# Reshaping a minibinder against a bacterial glyoxalase-family protein

The binder covered a patch of β-strands rich in aromatic side chains, together with a neighbouring loop. This surface belonged to a bacterial glyoxalase/fosfomycin resistance/dioxygenase domain-containing protein.

Target sequence: MPNERTYPILPCGNLDESISFYESLGFKRTYRQLRPNPYAVVALEDIQIHLFSFEGFNPADSYGSVIIVVPDPQDLYNAFAAGLRETYGKLPIAGIPRILRPRKKFGTVSGFSIVDPGGNWLRISKLGDTEQEDSAEKAEGLAQVIYVAARLGDAHGNELLALKTLENGLTRYTDAMDIDLAKAYLYRAELAVRTNNLELAQSSLAAALSLTFTEEEKAAILDELAHVTSLVNQK

Starting 70-residue minibinder: SNEFERIRRWLKRELKKSKDPKDRQFIKDLIEMAEDIIADPGTSEEAIIAFYFGLKLLAYKRRQAAKAQQ

The binder's helix 3 lay across target Y7, I9, Y31, Y39, V41, H50 and F52 and reached loop residue N37, while helix 2 met R35 and P36 of that loop. All structures and outcomes here were computed rather than measured, with each shift in binding reflecting a model's assessment of the predicted interface. Each design was built on and compared with the best so far, called the reference.

## The aromatic strands and adjoining loop

The first change, F53A, removed a helix 3 ring that rested against target I9, Y39 and F52. Predicted affinity fell. Alanine reached only Y39, and binder L57 lost target N37, suggesting that a methyl group left this hydrophobic site underfilled.

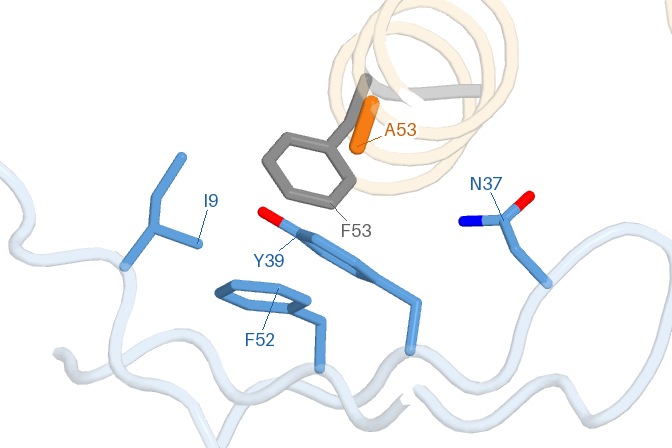
F53A, with the old side chain in gray, the new one in orange, and target I9, N37, Y39 and F52 in blue. Only one of the repeated predictions is pictured each time, with dashes for its possible hydrogen bonds; some don't hold up in repeat predictions, and the text doesn't count them.

A47L enlarged a helix 3 alanine that touched target Y31. The change was predicted to weaken binding. Leucine still met Y31, so the contacts did not explain the loss.

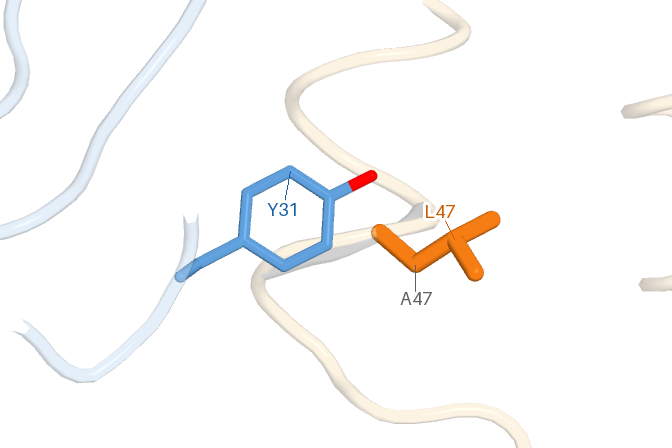
A47L beside target Y31.

On helix 2, L30R put a charged side chain in place of a leucine lying against target P36. The modelled interface deteriorated. Arginine kept P36 and hydrogen-bonded to target N37, but binder F26 lost P36 and binder A50 lost target Y31. The new bond apparently did not repay the lost packing.

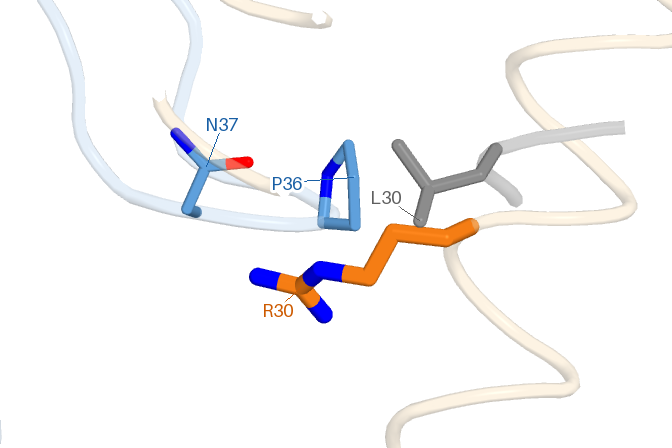
L30R with target P36 and N37.

The next design paired N2S, in a loop without steady target contact, with A47K, beside target Y31. It was expected to enhance affinity and became the reference, carrying both changes forward. S2 made no lasting contact, K47 lay against Y31, and binder E46 hydrogen-bonded to target T30 in this model. Lysine may have suited the site by resting its carbon chain on the ring while leaving its charge in water, but neither change was tested alone.

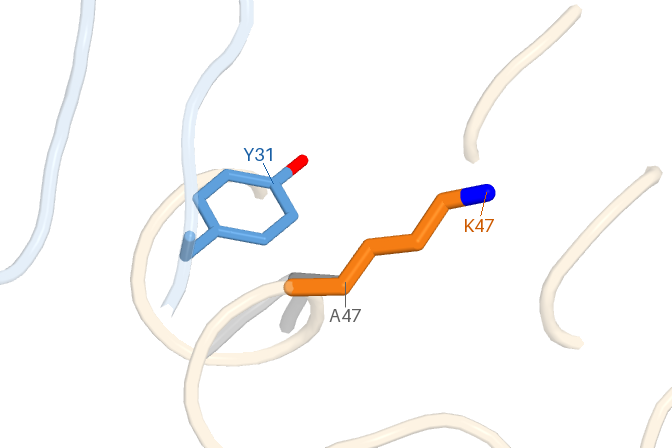
A47K beside target Y31.

## The rim and the face of helix 3

K22E reversed a helix 2 charge that had no steady partner, while E45Q neutralized a helix 3 residue that grazed target Y7. Predicted affinity fell sharply. E22 sat near the negative charge of target E55, and Q45 had no stable contact. The backbone of binder A50 gained a hydrogen bond to target N37, but binder E46 lost T30 and L57 lost N37. Charge repulsion was a plausible cause, although the changes were not separated.

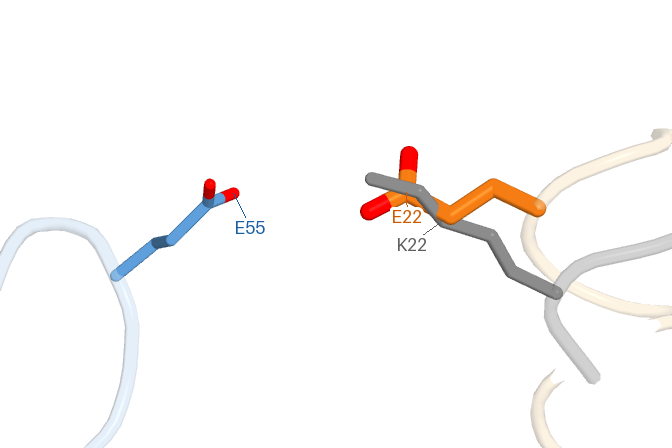
K22E near target E55.

E46D shortened the glutamate that bonded to target T30 and touched Y31 and V41, while F53H replaced the ring against target I9, Y39 and F52. The pair was predicted to destabilize the complex. Both residues kept their packing partners, but D46 lacked the T30 bond. Aspartate's shorter reach or histidine's greater polarity could have been responsible.

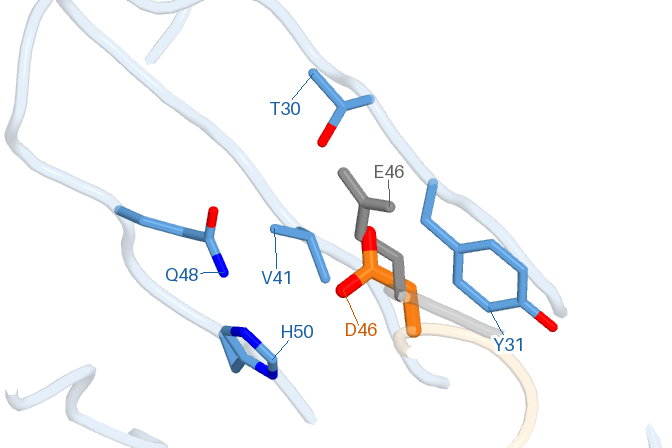
E46D among target T30, Y31, V41, Q48 and H50.

I49V trimmed the isoleucine against target Y7 and H50, and F53R introduced a charge beside target I9, Y39 and F52. The modelled interface deteriorated badly. Valine only brushed I9, Y39 and H50, and arginine lost I9. A charge in this hydrophobic site probably carried much of the cost, though it was not tested alone.

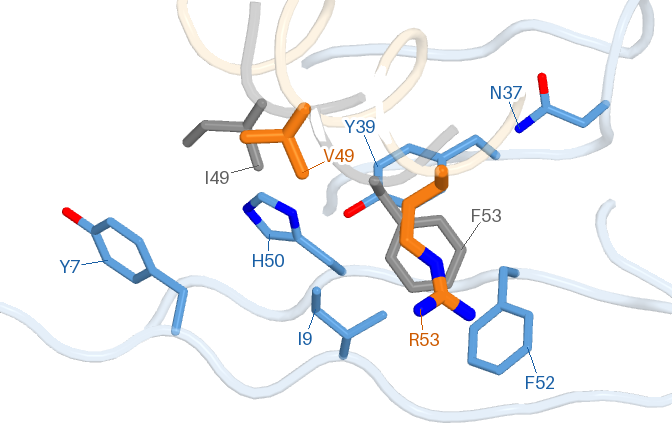
F53R and I49V with target Y7, I9, N37, Y39, H50 and F52.

F53L offered target I9, Y39 and F52 an aliphatic side chain instead of a ring. It was expected to reduce affinity. Leucine kept Y39 and F52 but missed I9, while binder I49 traded target H50 for Y39. Hydrophobicity seemed insufficient without the ring's size and shape.

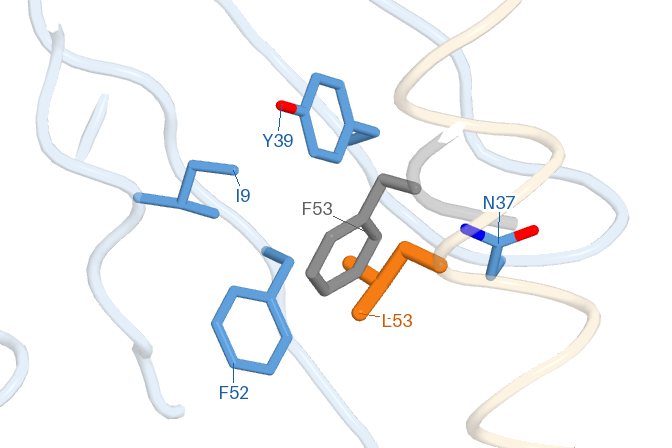
F53L with target I9, N37, Y39 and F52.

## The start of helix 3

E46Y placed an aromatic ring where glutamate had bonded to target T30 and lain against Y31 and V41. This was predicted to weaken binding greatly. The binder could no longer be placed reliably, so no new contacts could be read. The ring may have been too bulky there.

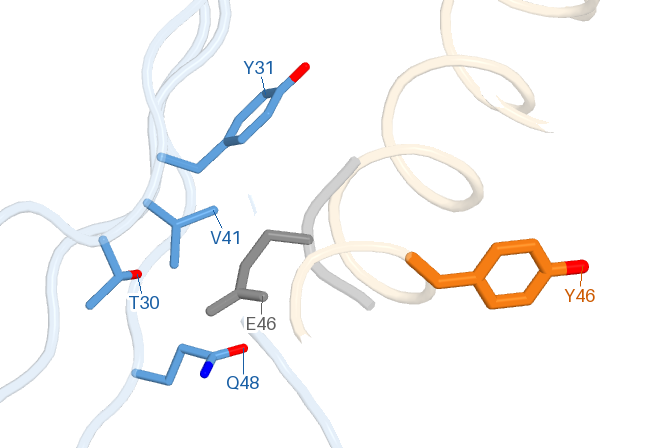
E46Y laid onto the reference pose, with target T30, Y31, V41 and Q48.

In the loop before helix 3, S44W replaced a serine that skimmed target Y31. A large fall in predicted affinity followed. Tryptophan made only glancing contact with target T30, and the binder shifted, losing E46's bond to T30 and D29's packing against target R35. The original pose probably had no room for the indole.

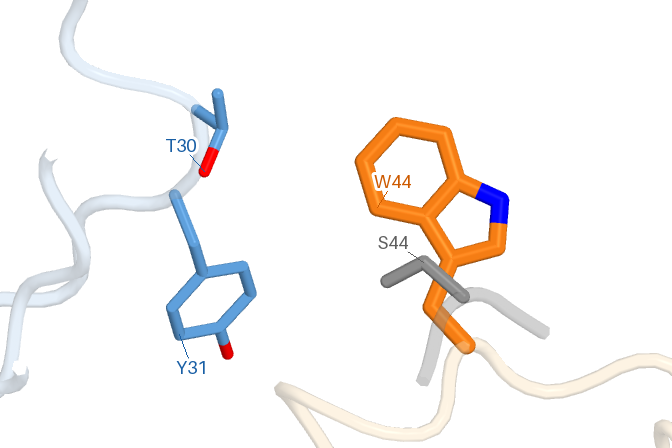
S44W near target T30 and Y31.

## The middle of helix 3

I49V, at the contact with target Y7 and H50, was next combined with F53Y, facing target I9, Y39 and F52. Predicted affinity was essentially unchanged, and the reference stayed. Tyrosine kept all of phenylalanine's partners, while valine leaned on Y39 instead. A six-membered aromatic ring seemed to satisfy the site. Binder E46 lost its T30 bond here too, so that bond was apparently not indispensable.

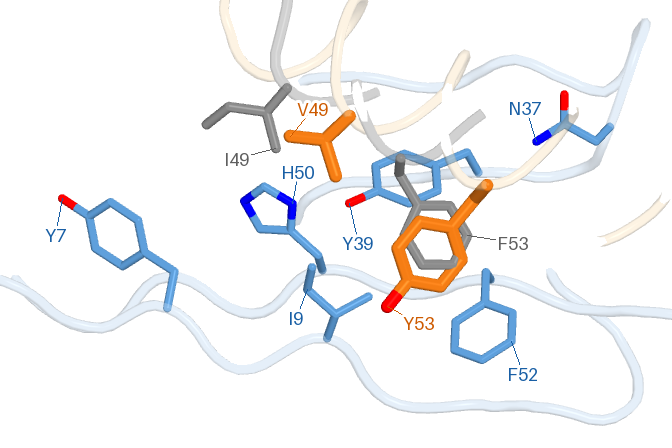
F53Y and I49V with target Y7, I9, N37, Y39, H50 and F52.

G54N added a side chain where glycine had grazed target N37, and K56R changed a residue with no steady partner. The modelled interface was about as good as before, and neither change was kept. Asparagine met target P36 and hydrogen-bonded to the N37 backbone, while R56 remained unengaged. The cost of stripping water from the amide may have offset its new contacts.

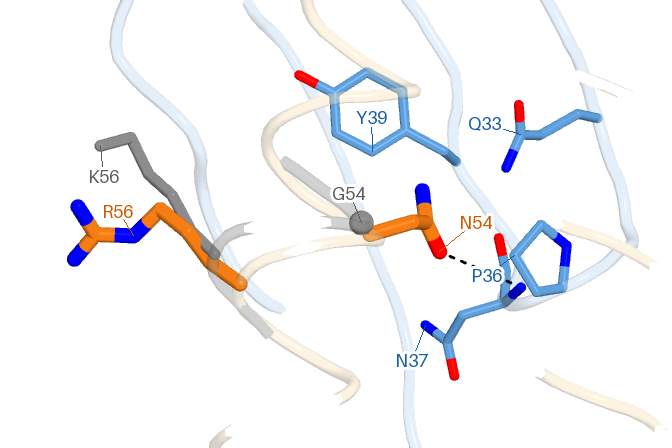
G54N and K56R with target Q33, P36, N37 and Y39.

A50G removed a methyl group tucked against target Y31 and Y39. It was predicted to destabilize the complex severely. Glycine made only faint contact with target Q33, N37 and Y39, and binder E46 lost its T30 bond. The change likely left a gap by the tyrosines and made the helix more flexible.

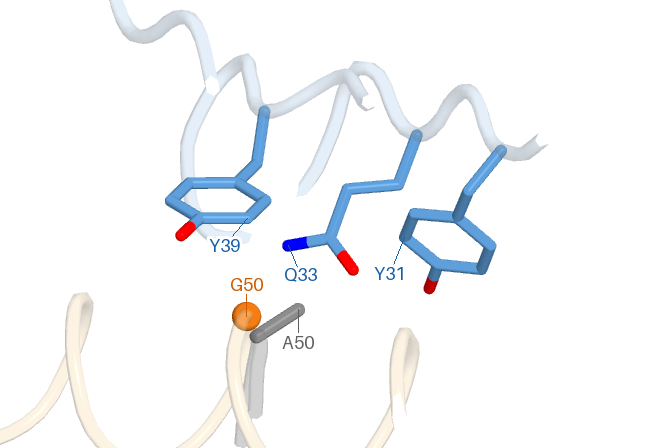
A50G with target Y31, Q33 and Y39.

G54A added a methyl group to the glycine that lightly touched target N37. Predicted affinity rose, and this design became the reference. Alanine only brushed target P36 and N37, and binder M33 lost P36, so contacts hardly explained the gain. Alanine favors helices more than either glycine or asparagine does, and may have steadied helix 3.

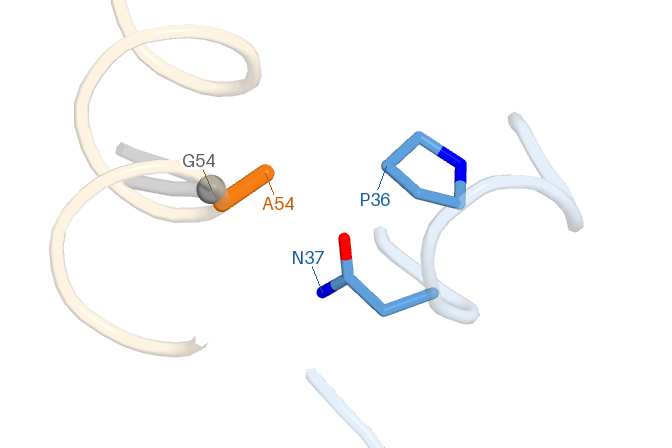
G54A beside target P36 and N37.

## The loop salt bridges and the hydrophobic centre

D29F replaced a helix 2 aspartate that touched target R35 and P36 and formed a salt bridge with R35. Alongside it, I49L reshaped the side chain against target Y7 and H50. Together they were expected to reduce affinity. Both kept their packing partners, but F29 could not form the salt bridge, and the reference's bridge from binder E32 to R35 also disappeared. Lost charge pairing was a likely cause, though leucine may have contributed.

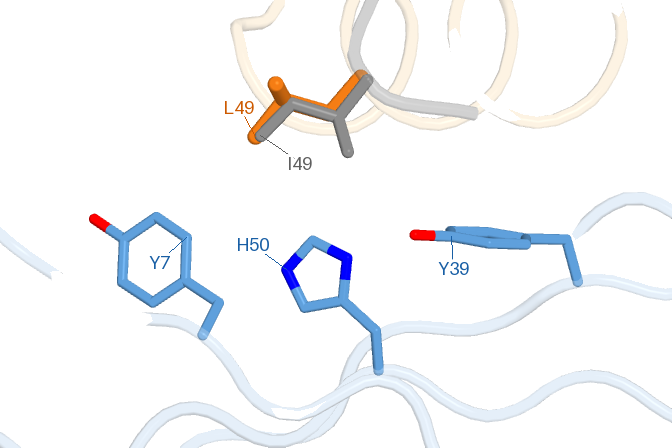
I49L with target Y7, Y39 and H50.

F53N put a small amide where the ring met target I9, Y39 and F52. The modelled interface deteriorated. Asparagine missed I9, binder I49 lost target Y7, and binder A50 lost target Y31. A new salt bridge from binder K22 to target E55, and contact between binder L57 and target F54, apparently could not compensate for the looser centre.

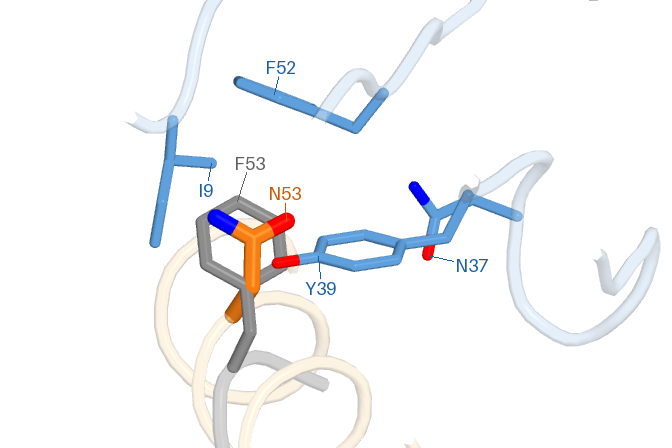
F53N with target I9, N37, Y39 and F52.

E46P replaced the glutamate at target T30, Y31 and V41, while F53N again replaced the ring at target I9, Y39 and F52. This design was predicted to weaken binding. Proline kept Y31 and V41 without the T30 bond, and the other contacts shifted as with F53N alone. The missing ring could have accounted for the loss, leaving proline's own effect unclear.

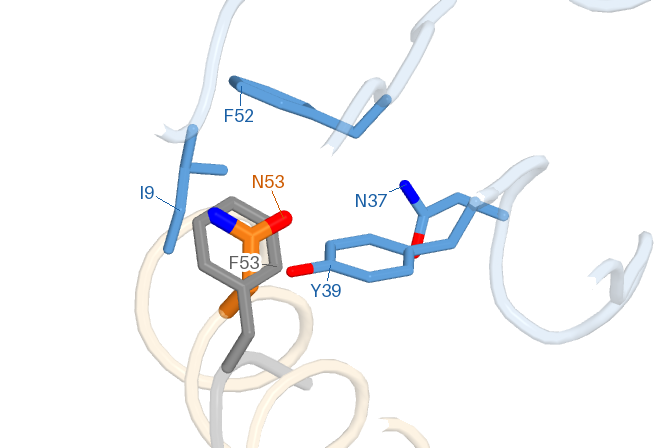
F53N in the design also carrying E46P, with target I9, N37, Y39 and F52.

## The whole interface

The best design carried N2S, A47K and G54A. Its interface was modelled with confidence, and its predicted affinity was far above that of the start.

Final sequence: SSEFERIRRWLKRELKKSKDPKDRQFIKDLIEMAEDIIADPGTSEEKIIAFYFALKLLAYKRRQAAKAQQ

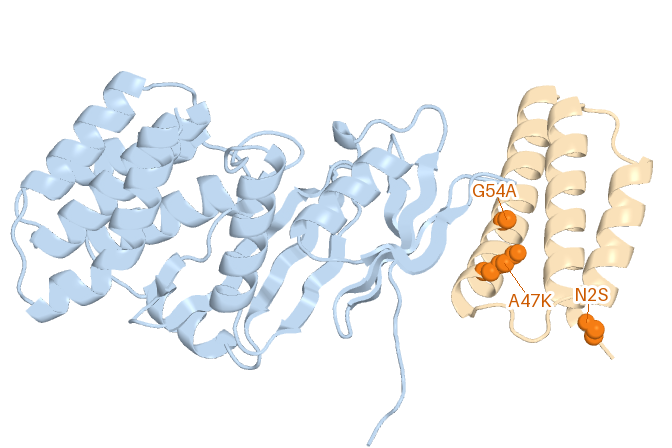
The final complex, with the target in pale blue, the binder in pale orange, and side chains that differ from the start as orange spheres.

The predictions favored a binder whose helix 3 fitted closely over the target's strands. Binder position 53 called for a large aromatic ring reaching target I9, Y39 and F52: phenylalanine served, and tyrosine was tolerated alongside I49V. Alanine was favored over glycine at both 50 and 54. The preferred helix also had glutamate at 46 for target T30, Y31 and V41, isoleucine at 49 for Y7 and H50, and lysine at 47 against Y31, although that lysine was only tested with N2S.

On helix 2, the predictions favored keeping hydrophobic F26 and L30 against target P36, and acidic D29 and E32 beside target R35. They disfavored bulky rings at binder positions 44 and 46, leucine at 47, arginine at 30, smaller or charged residues at 53, and probably a negative charge at 22, near target E55.